# Mutating a helical minibinder against CutA

A proline sits in a loop of CutA, a divalent-cation tolerance protein from a Gammaproteobacteria bacterium. Flanked by a histidine and a tyrosine, its ring offers a small nonpolar surface in a site otherwise rich in charged side chains.

Target sequence: MSSADDIQIVFCTVPDPDSGQRIASHLVEYRLAACVNLIPEIKSVYRWKGEICTDSESLLMIKSRVADYKDLESTLCRLHPYELPEIIAVPLTNGLSAYLDWVRSIKNEAP

Starting minibinder, 85 residues: GRAGEKAEIRRMMREFRRLFLELFDRTDADDRAHNGKSPRADEMFQLLRRIYSEFREAKREFQRGNLDAARRQMRNLIARLQALQ

Backbone model:
């Protein structure tokens, strides 16, 4: 029985879909993610300097191996235009076995 | 009117994003050529991130309806990016 806890979803908010596309393409190209979903339009609501602010942003939903988290986080920080980017991860609890095996295989595939 | 002012500031924001992405992409390409260890790229990334933080403040001023402040901020930001070309 295969556990899914070696695979994660990392959420990363980006300022716009173009930034999101660039970052997503890089992560897949450099085998830091198997797949990245770009959600092109989200609203981010937060308190800033005593006021409630609303931003229009985009969201990356990144499927990757937990073992790659440090390199993934470092790369996101380097590519991100924010000084403090939102980067948070949750482990998977379950998934389609063949899909999870594909995610696990991204570092083993030829270019 | 006010709608016209907002439209102008939105155009400035689109121009800012275009210039910013061009510079950020160029900086990233230079950094990759040095395996992520280019001191010049690191300095440019830091500068670009500070500029982007100021852009976010201009967006907040725009959302608050402070259009004169937002316009001044956007003008300065675009000029700074143009100088970095």
């Amino acid at each position: 029985m295969s556990s899914a806890d070696d695979i994660q979803i990392v959420f990363c908010t980006v300022p716009d879909p173009d930034s999101g596309q660039r970052i997503a393409s890089h992560l897949v190209e450099y085998r830091l993610a198997a797949c990245v979903n770009l959600i092109p339009e989200i609203k981010s609501v937060y308190r800033w300097k005593g006021e409630i602010c609303t931003d229009s942003e985009s969201l990356l939903m990144i499927k990757s191996r937990v073992a790659d988290y440090k390199d993934l986080e470092s790369t996101l920080c380097r590519l991100h235009p924010y000084e403090l980017p939102e980067i948070i991860a949750v482990p998977l609890t379950n998934g389609l076995s063949a899909y999870l095996d594909w995610v696990r295989s991204i570092k083993n595939e030829a270019p | 009117g006010r709608a016209g002012e907002k439209a102008e500031i939105r155009r400035m924001m689109r121009e800012f994003r275009r210039l910013f992405l061009e510079l950020f992409d160029r900086t990233d390409a230079d950094d990759r050529a040095h395996n992520g260890k280019s001191p010049r790229a690191d300095e440019m990334f830091q500068l670009l991130r500070r500029i982007y933080s100021e852009f976010r403040e201009a967006k907040r001023e725009f959302q608050r309806g402070n259009l004169d402040a937002a316009r001044r901020q956007m003008r300065n930001l675009i000029a700074r990016l143009q100088a970095l070309q």

That proline is the target's Pro81. At the start, the binder surrounded it with Phe20 and Phe24 from helix 1 and Arg49 and Tyr52 from helix 2. All structures and outcomes here came from a structure prediction model, so real binding may differ. Each mutant was built on and compared with the incumbent, the best design up to that point.

## 1. Positions 32 and 60

Asparagine in place of Arg32 and isoleucine in place of Arg60 made binding less likely, by the model. On helix 2, Arg60 had hydrogen-bonded to the target's Tyr46 and lain against Trp48 and Cys53. Isoleucine cannot supply that bond, but the mutant could not be placed reliably, so its contacts were unknown.

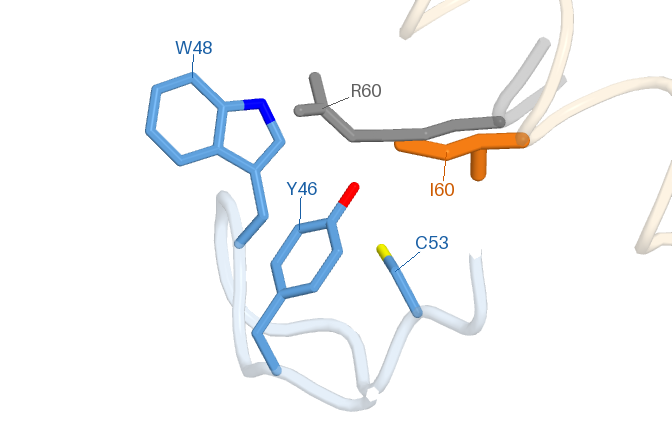
Isoleucine (orange) in place of Arg60 (gray), with the target's Tyr46, Trp48 and Cys53 in blue. The close-ups each come from a single predicted structure, whose polar contacts are dashed; a bond that most other predictions lack is treated as absent in the text.

## 2. Positions 25, 45 and 60

With phenylalanine in place of Asp25, aspartate in place of Phe45 and valine in place of Arg60, the model found binding far less likely. No dependable arrangement emerged. Removing both Asp25's salt bridge to target Arg22 and Arg60's bond to target Tyr46 plausibly loosened both helices.

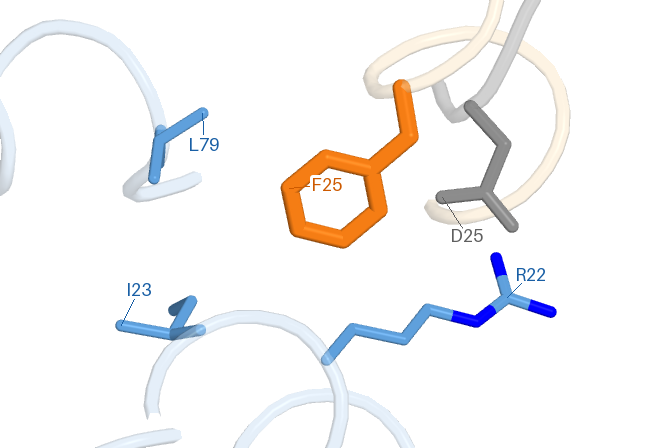
Phenylalanine in place of Asp25, with target Arg22, Ile23 and Leu79.

## 3. Positions 17, 24 and 25

Leucine in place of Arg17, tryptophan in place of Phe24 and histidine in place of Asp25 lowered the predicted chance of binding. Tryptophan covered the same target stretch as phenylalanine, Leu79 to Pro81. Neither Leu17 nor His25 found a lasting partner, so helix 1 gave up its bridge to target Arg22 with no visible return.

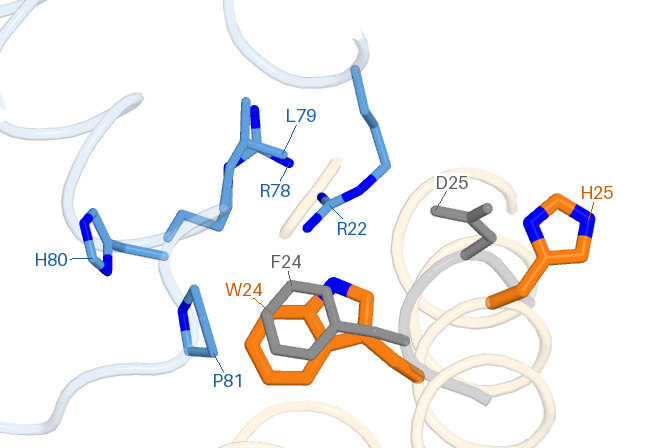
Tryptophan and histidine in place of Phe24 and Asp25, with target Arg22 and Arg78 to Pro81.

## 4. Positions 31 and 32

A mutant with leucine in place of both Asp31 and Arg32 was less likely to bind, by the model. Asp31, on helix 1, had paired with the target's Arg78, which uncharged Leu31 only grazed. Leu32 lost the arginine's faint contact with target His26 and Tyr30.

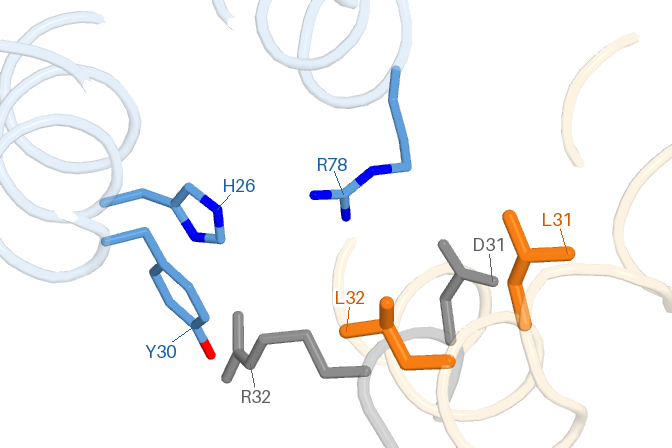
Leucines in place of Asp31 and Arg32, with target His26, Tyr30 and Arg78.

## 5. Positions 24 and 52

Histidine in place of Phe24 and phenylalanine in place of Tyr52 made binding more likely in the model, and this mutant became the incumbent. His24 covered less of the target loop but hydrogen-bonded to its backbone at Leu79, which a phenyl ring cannot do. Phe52 kept tyrosine's seat on target Pro15, Pro81 and Tyr82, while the binder's Ser53 lost its bond to target Glu83.

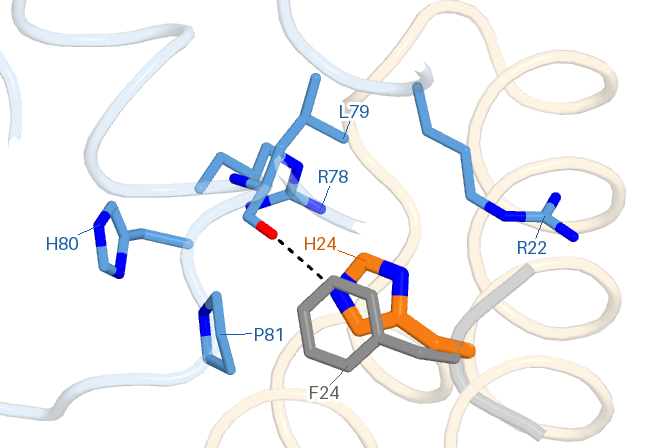
Histidine in place of Phe24, with target Arg22 and Arg78 to Pro81.

## 6. Positions 17 and 56

The model judged binding less likely with lysine in place of Arg17 and methionine in place of Arg56. On helix 2, Arg56 had bridged to the target's Asp55 while leaning on Tyr82. Methionine, long but neutral, merely brushed Asp55. Lys17 lost only a marginal contact with target Asp16.

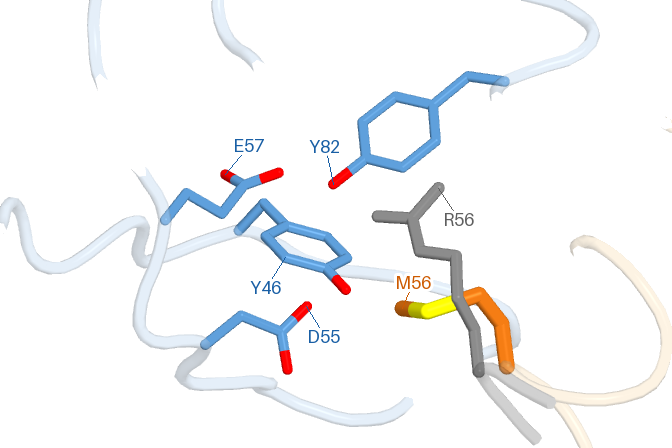
Methionine in place of Arg56, with target Tyr46, Asp55, Glu57 and Tyr82.

## 7. Positions 32 and 52

Valine in place of Arg32, with tyrosine in place of Phe52, reduced the modelled likelihood of binding. In this incumbent, Arg32 hydrogen-bonded to target His26 and rested on Tyr30, a ring that short valine scarcely reached. Tyr52 made the same contacts as phenylalanine, so position 32 seemed the likelier cause.

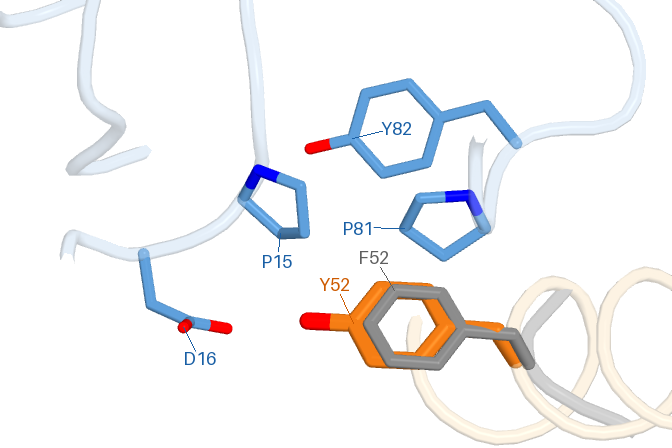
Tyrosine in place of Phe52, with target Pro15, Asp16, Pro81 and Tyr82.

## 8. Positions 38 and 42

Aspartate in place of Ser38 and glutamine in place of Asp42 left the design far less likely to bind, by the model. Neutral Gln42 lost helix 2's salt bridge to target Arg78, and Asp38 in the binder's loop found no steady partner. The binder's Asp28 paired with Arg78 instead, apparently without making up the loss.

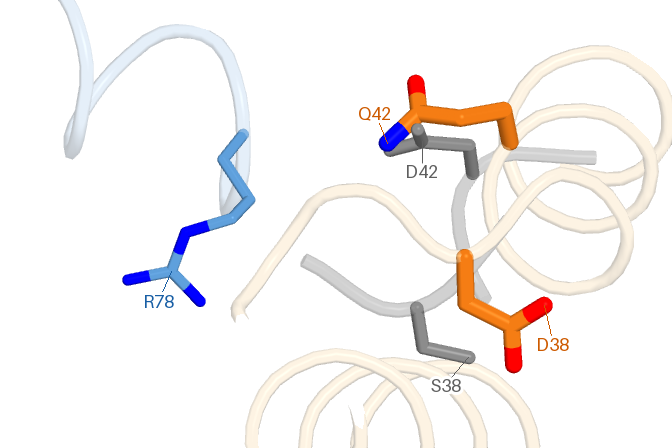
Glutamine in place of Asp42 and aspartate in place of Ser38, with target Arg78.

## 9. Positions 8, 36 and 50

With arginine in place of Glu8, leucine in place of Gly36 and lysine in place of Arg50, binding was predicted to be more likely, and all three were kept. Leu36 gave the binder's loop a nonpolar side chain to lay against target Tyr30, and the neighboring Ser38 backbone gained a hydrogen bond to target Arg78. Arg8 had no lasting contact and Lys50 remained peripheral, suggesting a role for leucine without isolating it.

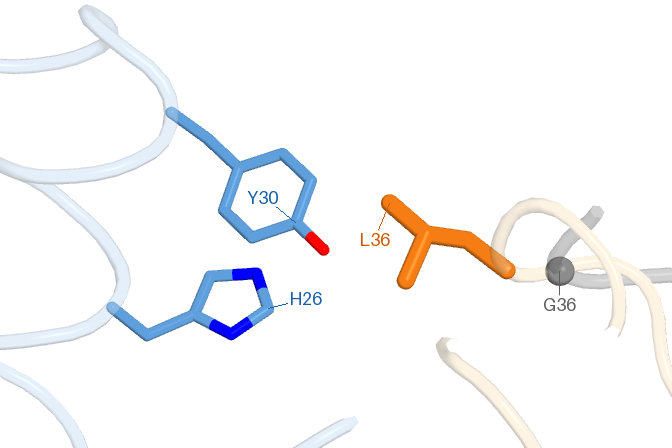
Leucine in place of Gly36, with target His26 and Tyr30.

## 10. Positions 32, 50 and 59

Tyrosine in place of Arg32, asparagine in place of Lys50 and glutamine in place of Lys59 sharply cut the predicted chance of binding. Tyr32 still met target Tyr30 but lost arginine's hydrogen bond to His26 and its salt bridge to Glu29. The other mutated positions had hardly engaged the target. New contacts from binder His24 and Asp28 to target Arg22 evidently did not compensate.

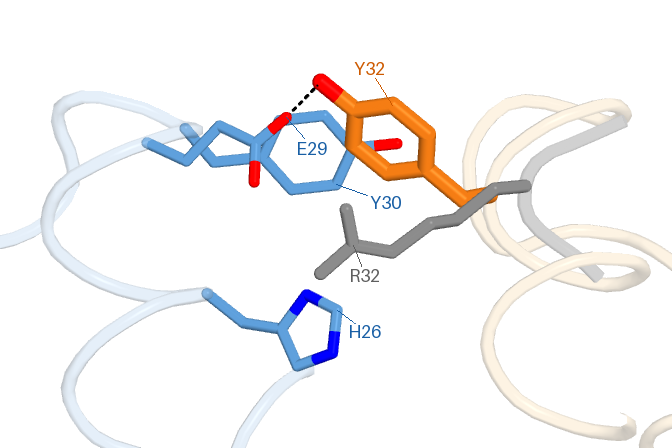
Tyrosine in place of Arg32, with target His26, Glu29 and Tyr30.

## 11. Positions 32 and 64

Carrying valine in place of Arg32 and lysine in place of Arg64, this mutant was far less likely to bind, by the model. Valine could not keep the polar links to target His26 and Glu29. On helix 2, Lys64 preserved the positive charge yet lost the bridge to target Glu51, perhaps through shorter reach.

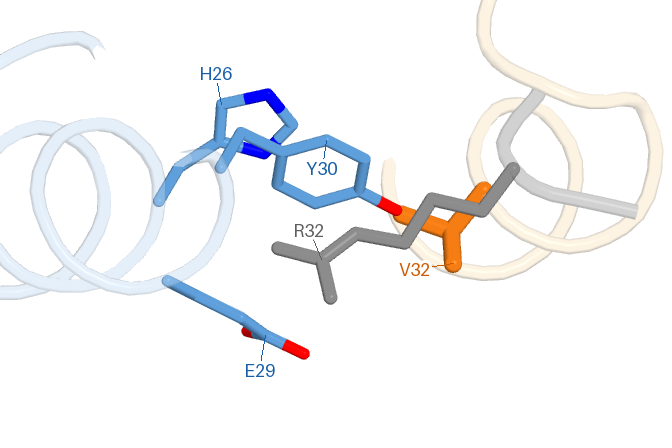
Valine in place of Arg32, with target His26, Glu29 and Tyr30.

## 12. Positions 49 and 64

Isoleucine in place of Arg49 and histidine in place of Arg64 made binding less likely in the prediction. Ile49 still touched target Pro81 and Glu83, but its side chain had no donors for the backbone of Cys77 and Arg78. His64 reduced the salt bridge with target Glu51 to a hydrogen bond, and binder Arg60 let go of target Tyr46.

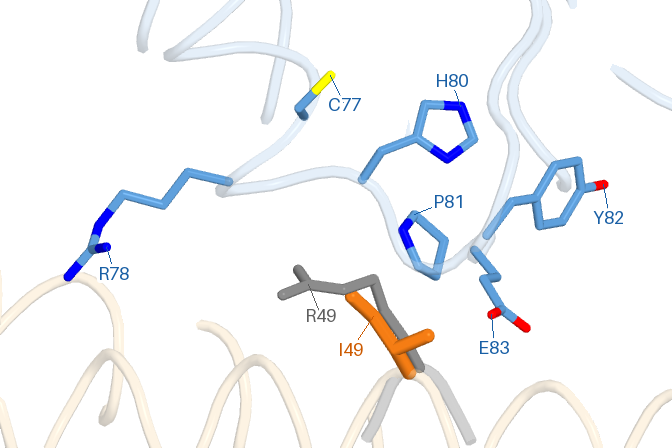
Isoleucine in place of Arg49, with target Cys77, Arg78 and His80 to Glu83.

## 13. Positions 24 and 42

With glutamine in place of both His24 and Asp42, the modelled chance of binding fell. Gln24 kept the bond to the target's Leu79 backbone but lost the ring's snug contact. Gln42 again dropped the bridge to target Arg78, and binder Arg32 and Leu36 parted from target Glu29 and Tyr30, respectively.

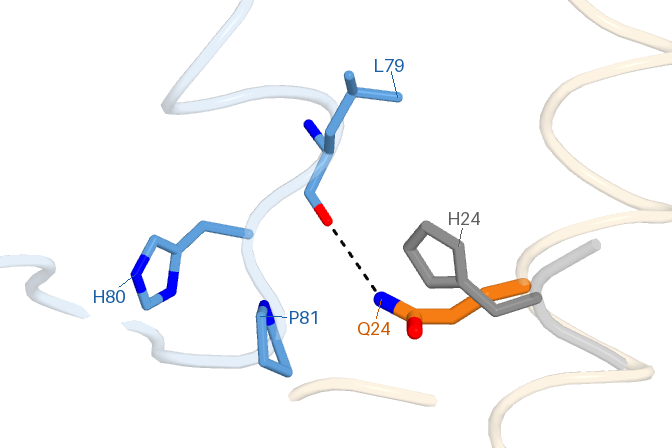
Glutamine in place of His24, with target Leu79, His80 and Pro81.

## 14. Positions 21 and 38

Glutamine in place of Leu21 and glutamate in place of Ser38 gave a mutant less likely to bind, by the model. On helix 1, Leu21 had nestled against target Asp18 and Arg22; glutamine hydrogen-bonded to Arg22 but left Asp18. Despite its complementary charge, Glu38 lost the backbone bond to target Arg78, possibly because the binder's loop shifted.

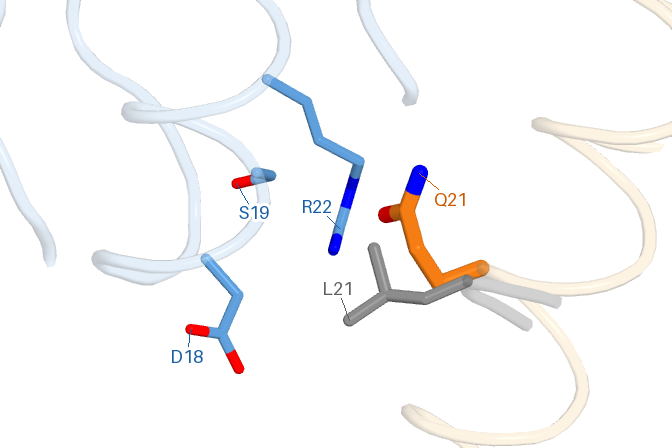
Glutamine in place of Leu21, with target Asp18, Ser19 and Arg22.

## 15. Positions 31 and 60

For glycine in place of Asp31 and tryptophan in place of Arg60, the model found binding less likely. Trp60 lay against target Trp48 and Lys49 but made no bond to Tyr46. Target Arg78 lost its links to binder positions 31, 38 and 42, suggesting that those contacts supported one another.

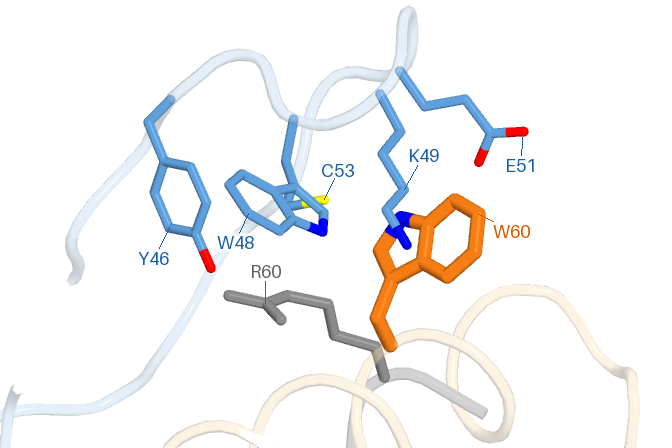
Tryptophan in place of Arg60, with target Tyr46, Trp48 and Lys49.

## 16. Positions 31, 41 and 49

Tryptophan in place of Asp31, glutamine in place of Ala41 and phenylalanine in place of Arg49 lowered the computed likelihood of binding. Both rings touched the target, but Trp31 forfeited the bridge to its Arg78, and Phe49 the bonds to its Cys77 and Arg78 backbone. Gln41 found no partner. Binder Arg32 also lost its polar links and sat near the like charge of target Arg78.

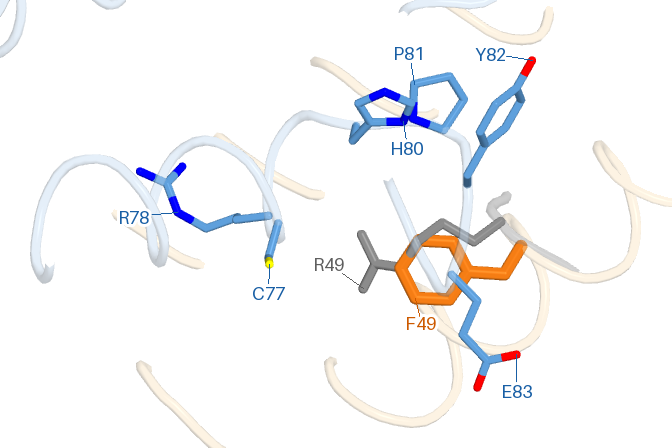
Phenylalanine in place of Arg49, with target Cys77, Arg78 and His80 to Glu83.

## 17. Positions 31 and 36

Lysine in place of Asp31 and isoleucine in place of Leu36 made binding far less likely, by the model. The charge reversal removed a bridge to target Arg78 and may have added repulsion. Isoleucine, which branches nearer the backbone than leucine, lost touch with target Tyr30. The polar contacts of binder His24 and Arg32 disappeared too.

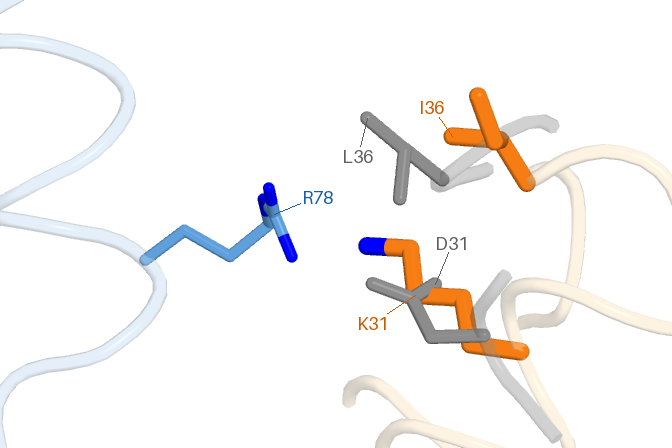
Isoleucine in place of Leu36 and lysine in place of Asp31, with target Arg78 and the old binder overlaid on the new pose.

## 18. Positions 20 and 28

With tyrosine in place of Phe20 and leucine in place of Asp28, the design was more likely to bind in the model and became the incumbent. The contacts did not clearly explain why. On helix 1, Tyr20 sat on target Pro81 as phenylalanine had, and position 28 still only skimmed target His26 and Leu79. Elsewhere, binder Phe45 settled against Leu79.

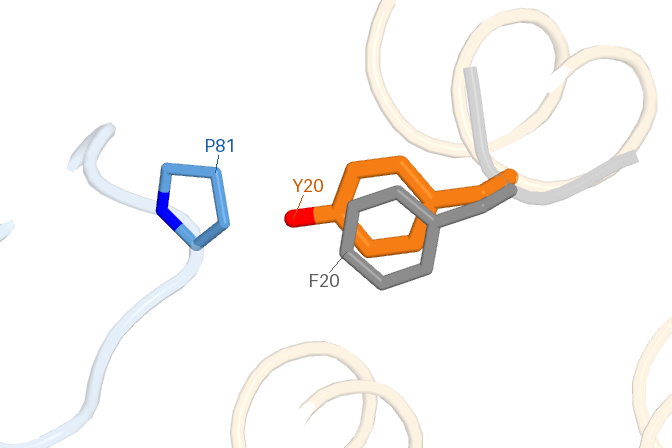
Tyrosine in place of Phe20, with target Pro81.

## 19. Positions 20 and 32

Phenylalanine in place of Tyr20 and isoleucine in place of Arg32 greatly reduced the predicted chance of binding. The ring at position 20 stayed on target Pro81. Isoleucine lost the links to target His26 and Glu29 and hardly reached Tyr30, making it the more probable cause.

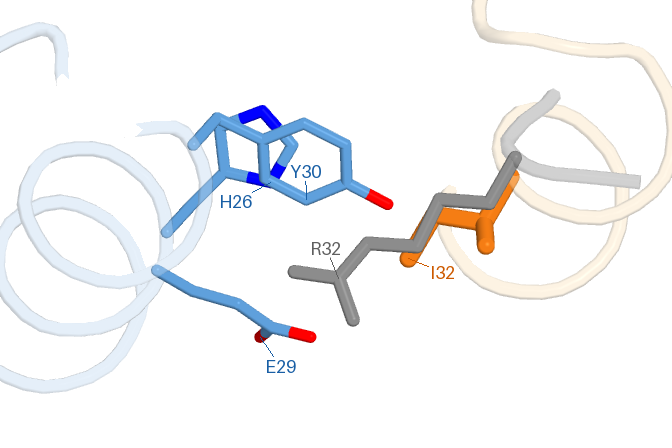
Isoleucine in place of Arg32, with target His26, Glu29 and Tyr30.

## What the predictions favored

The best design was mutant 18, far more likely to bind than the start, by the model. It carried His24 and Phe52 from mutant 5, Arg8, Leu36 and Lys50 from mutant 9, and its own Tyr20 and Leu28.

Final sequence: GRAGEKARIRRMMREFRRLYLELHDRTLADDRAHNLKSPRADEMFQLLRKIFSEFREAKREFQRGNLDAARRQMRNLIARLQALQ

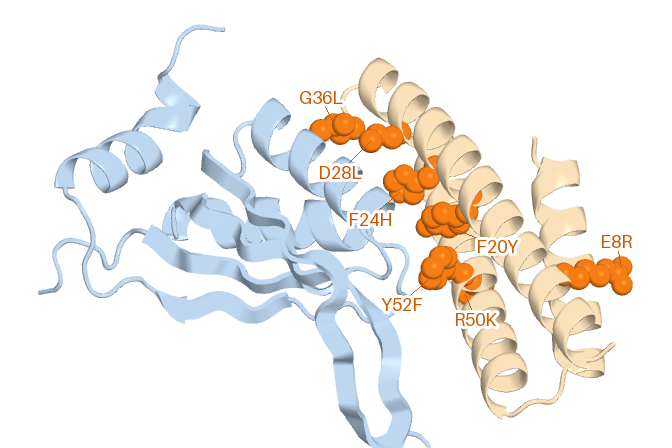
The final complex, with the target pale blue, the binder pale orange and side chains that differ from the start as orange spheres.

Because mutations always came in groups, preferences at single positions were inferences. At the center, the predictions favored aromatic rings at binder positions 20 and 52 against target Pro81, with His24 and Arg49 hydrogen-bonding to the nearby target backbone. The binder's Leu21, Leu36 and Phe45 added nonpolar contact with the target's helices.

Around that center, they favored complementary charges. Binder Asp31 and Asp42 held target Arg78, helped by the Ser38 backbone, while Asp25 paired with target Arg22. Binder Arg56, Arg60 and Arg64 reached Asp55, Tyr46 and Glu51 on the target's strands. Arginine at position 32 served target His26, Glu29 and Tyr30 at once, and every mutant lacking it fared worse.

The changes to avoid, by the model, were neutralizing or reversing those aspartates and trading those arginines for shorter or aromatic side chains, which sometimes still touched the target but usually lost the salt bridges and hydrogen bonds.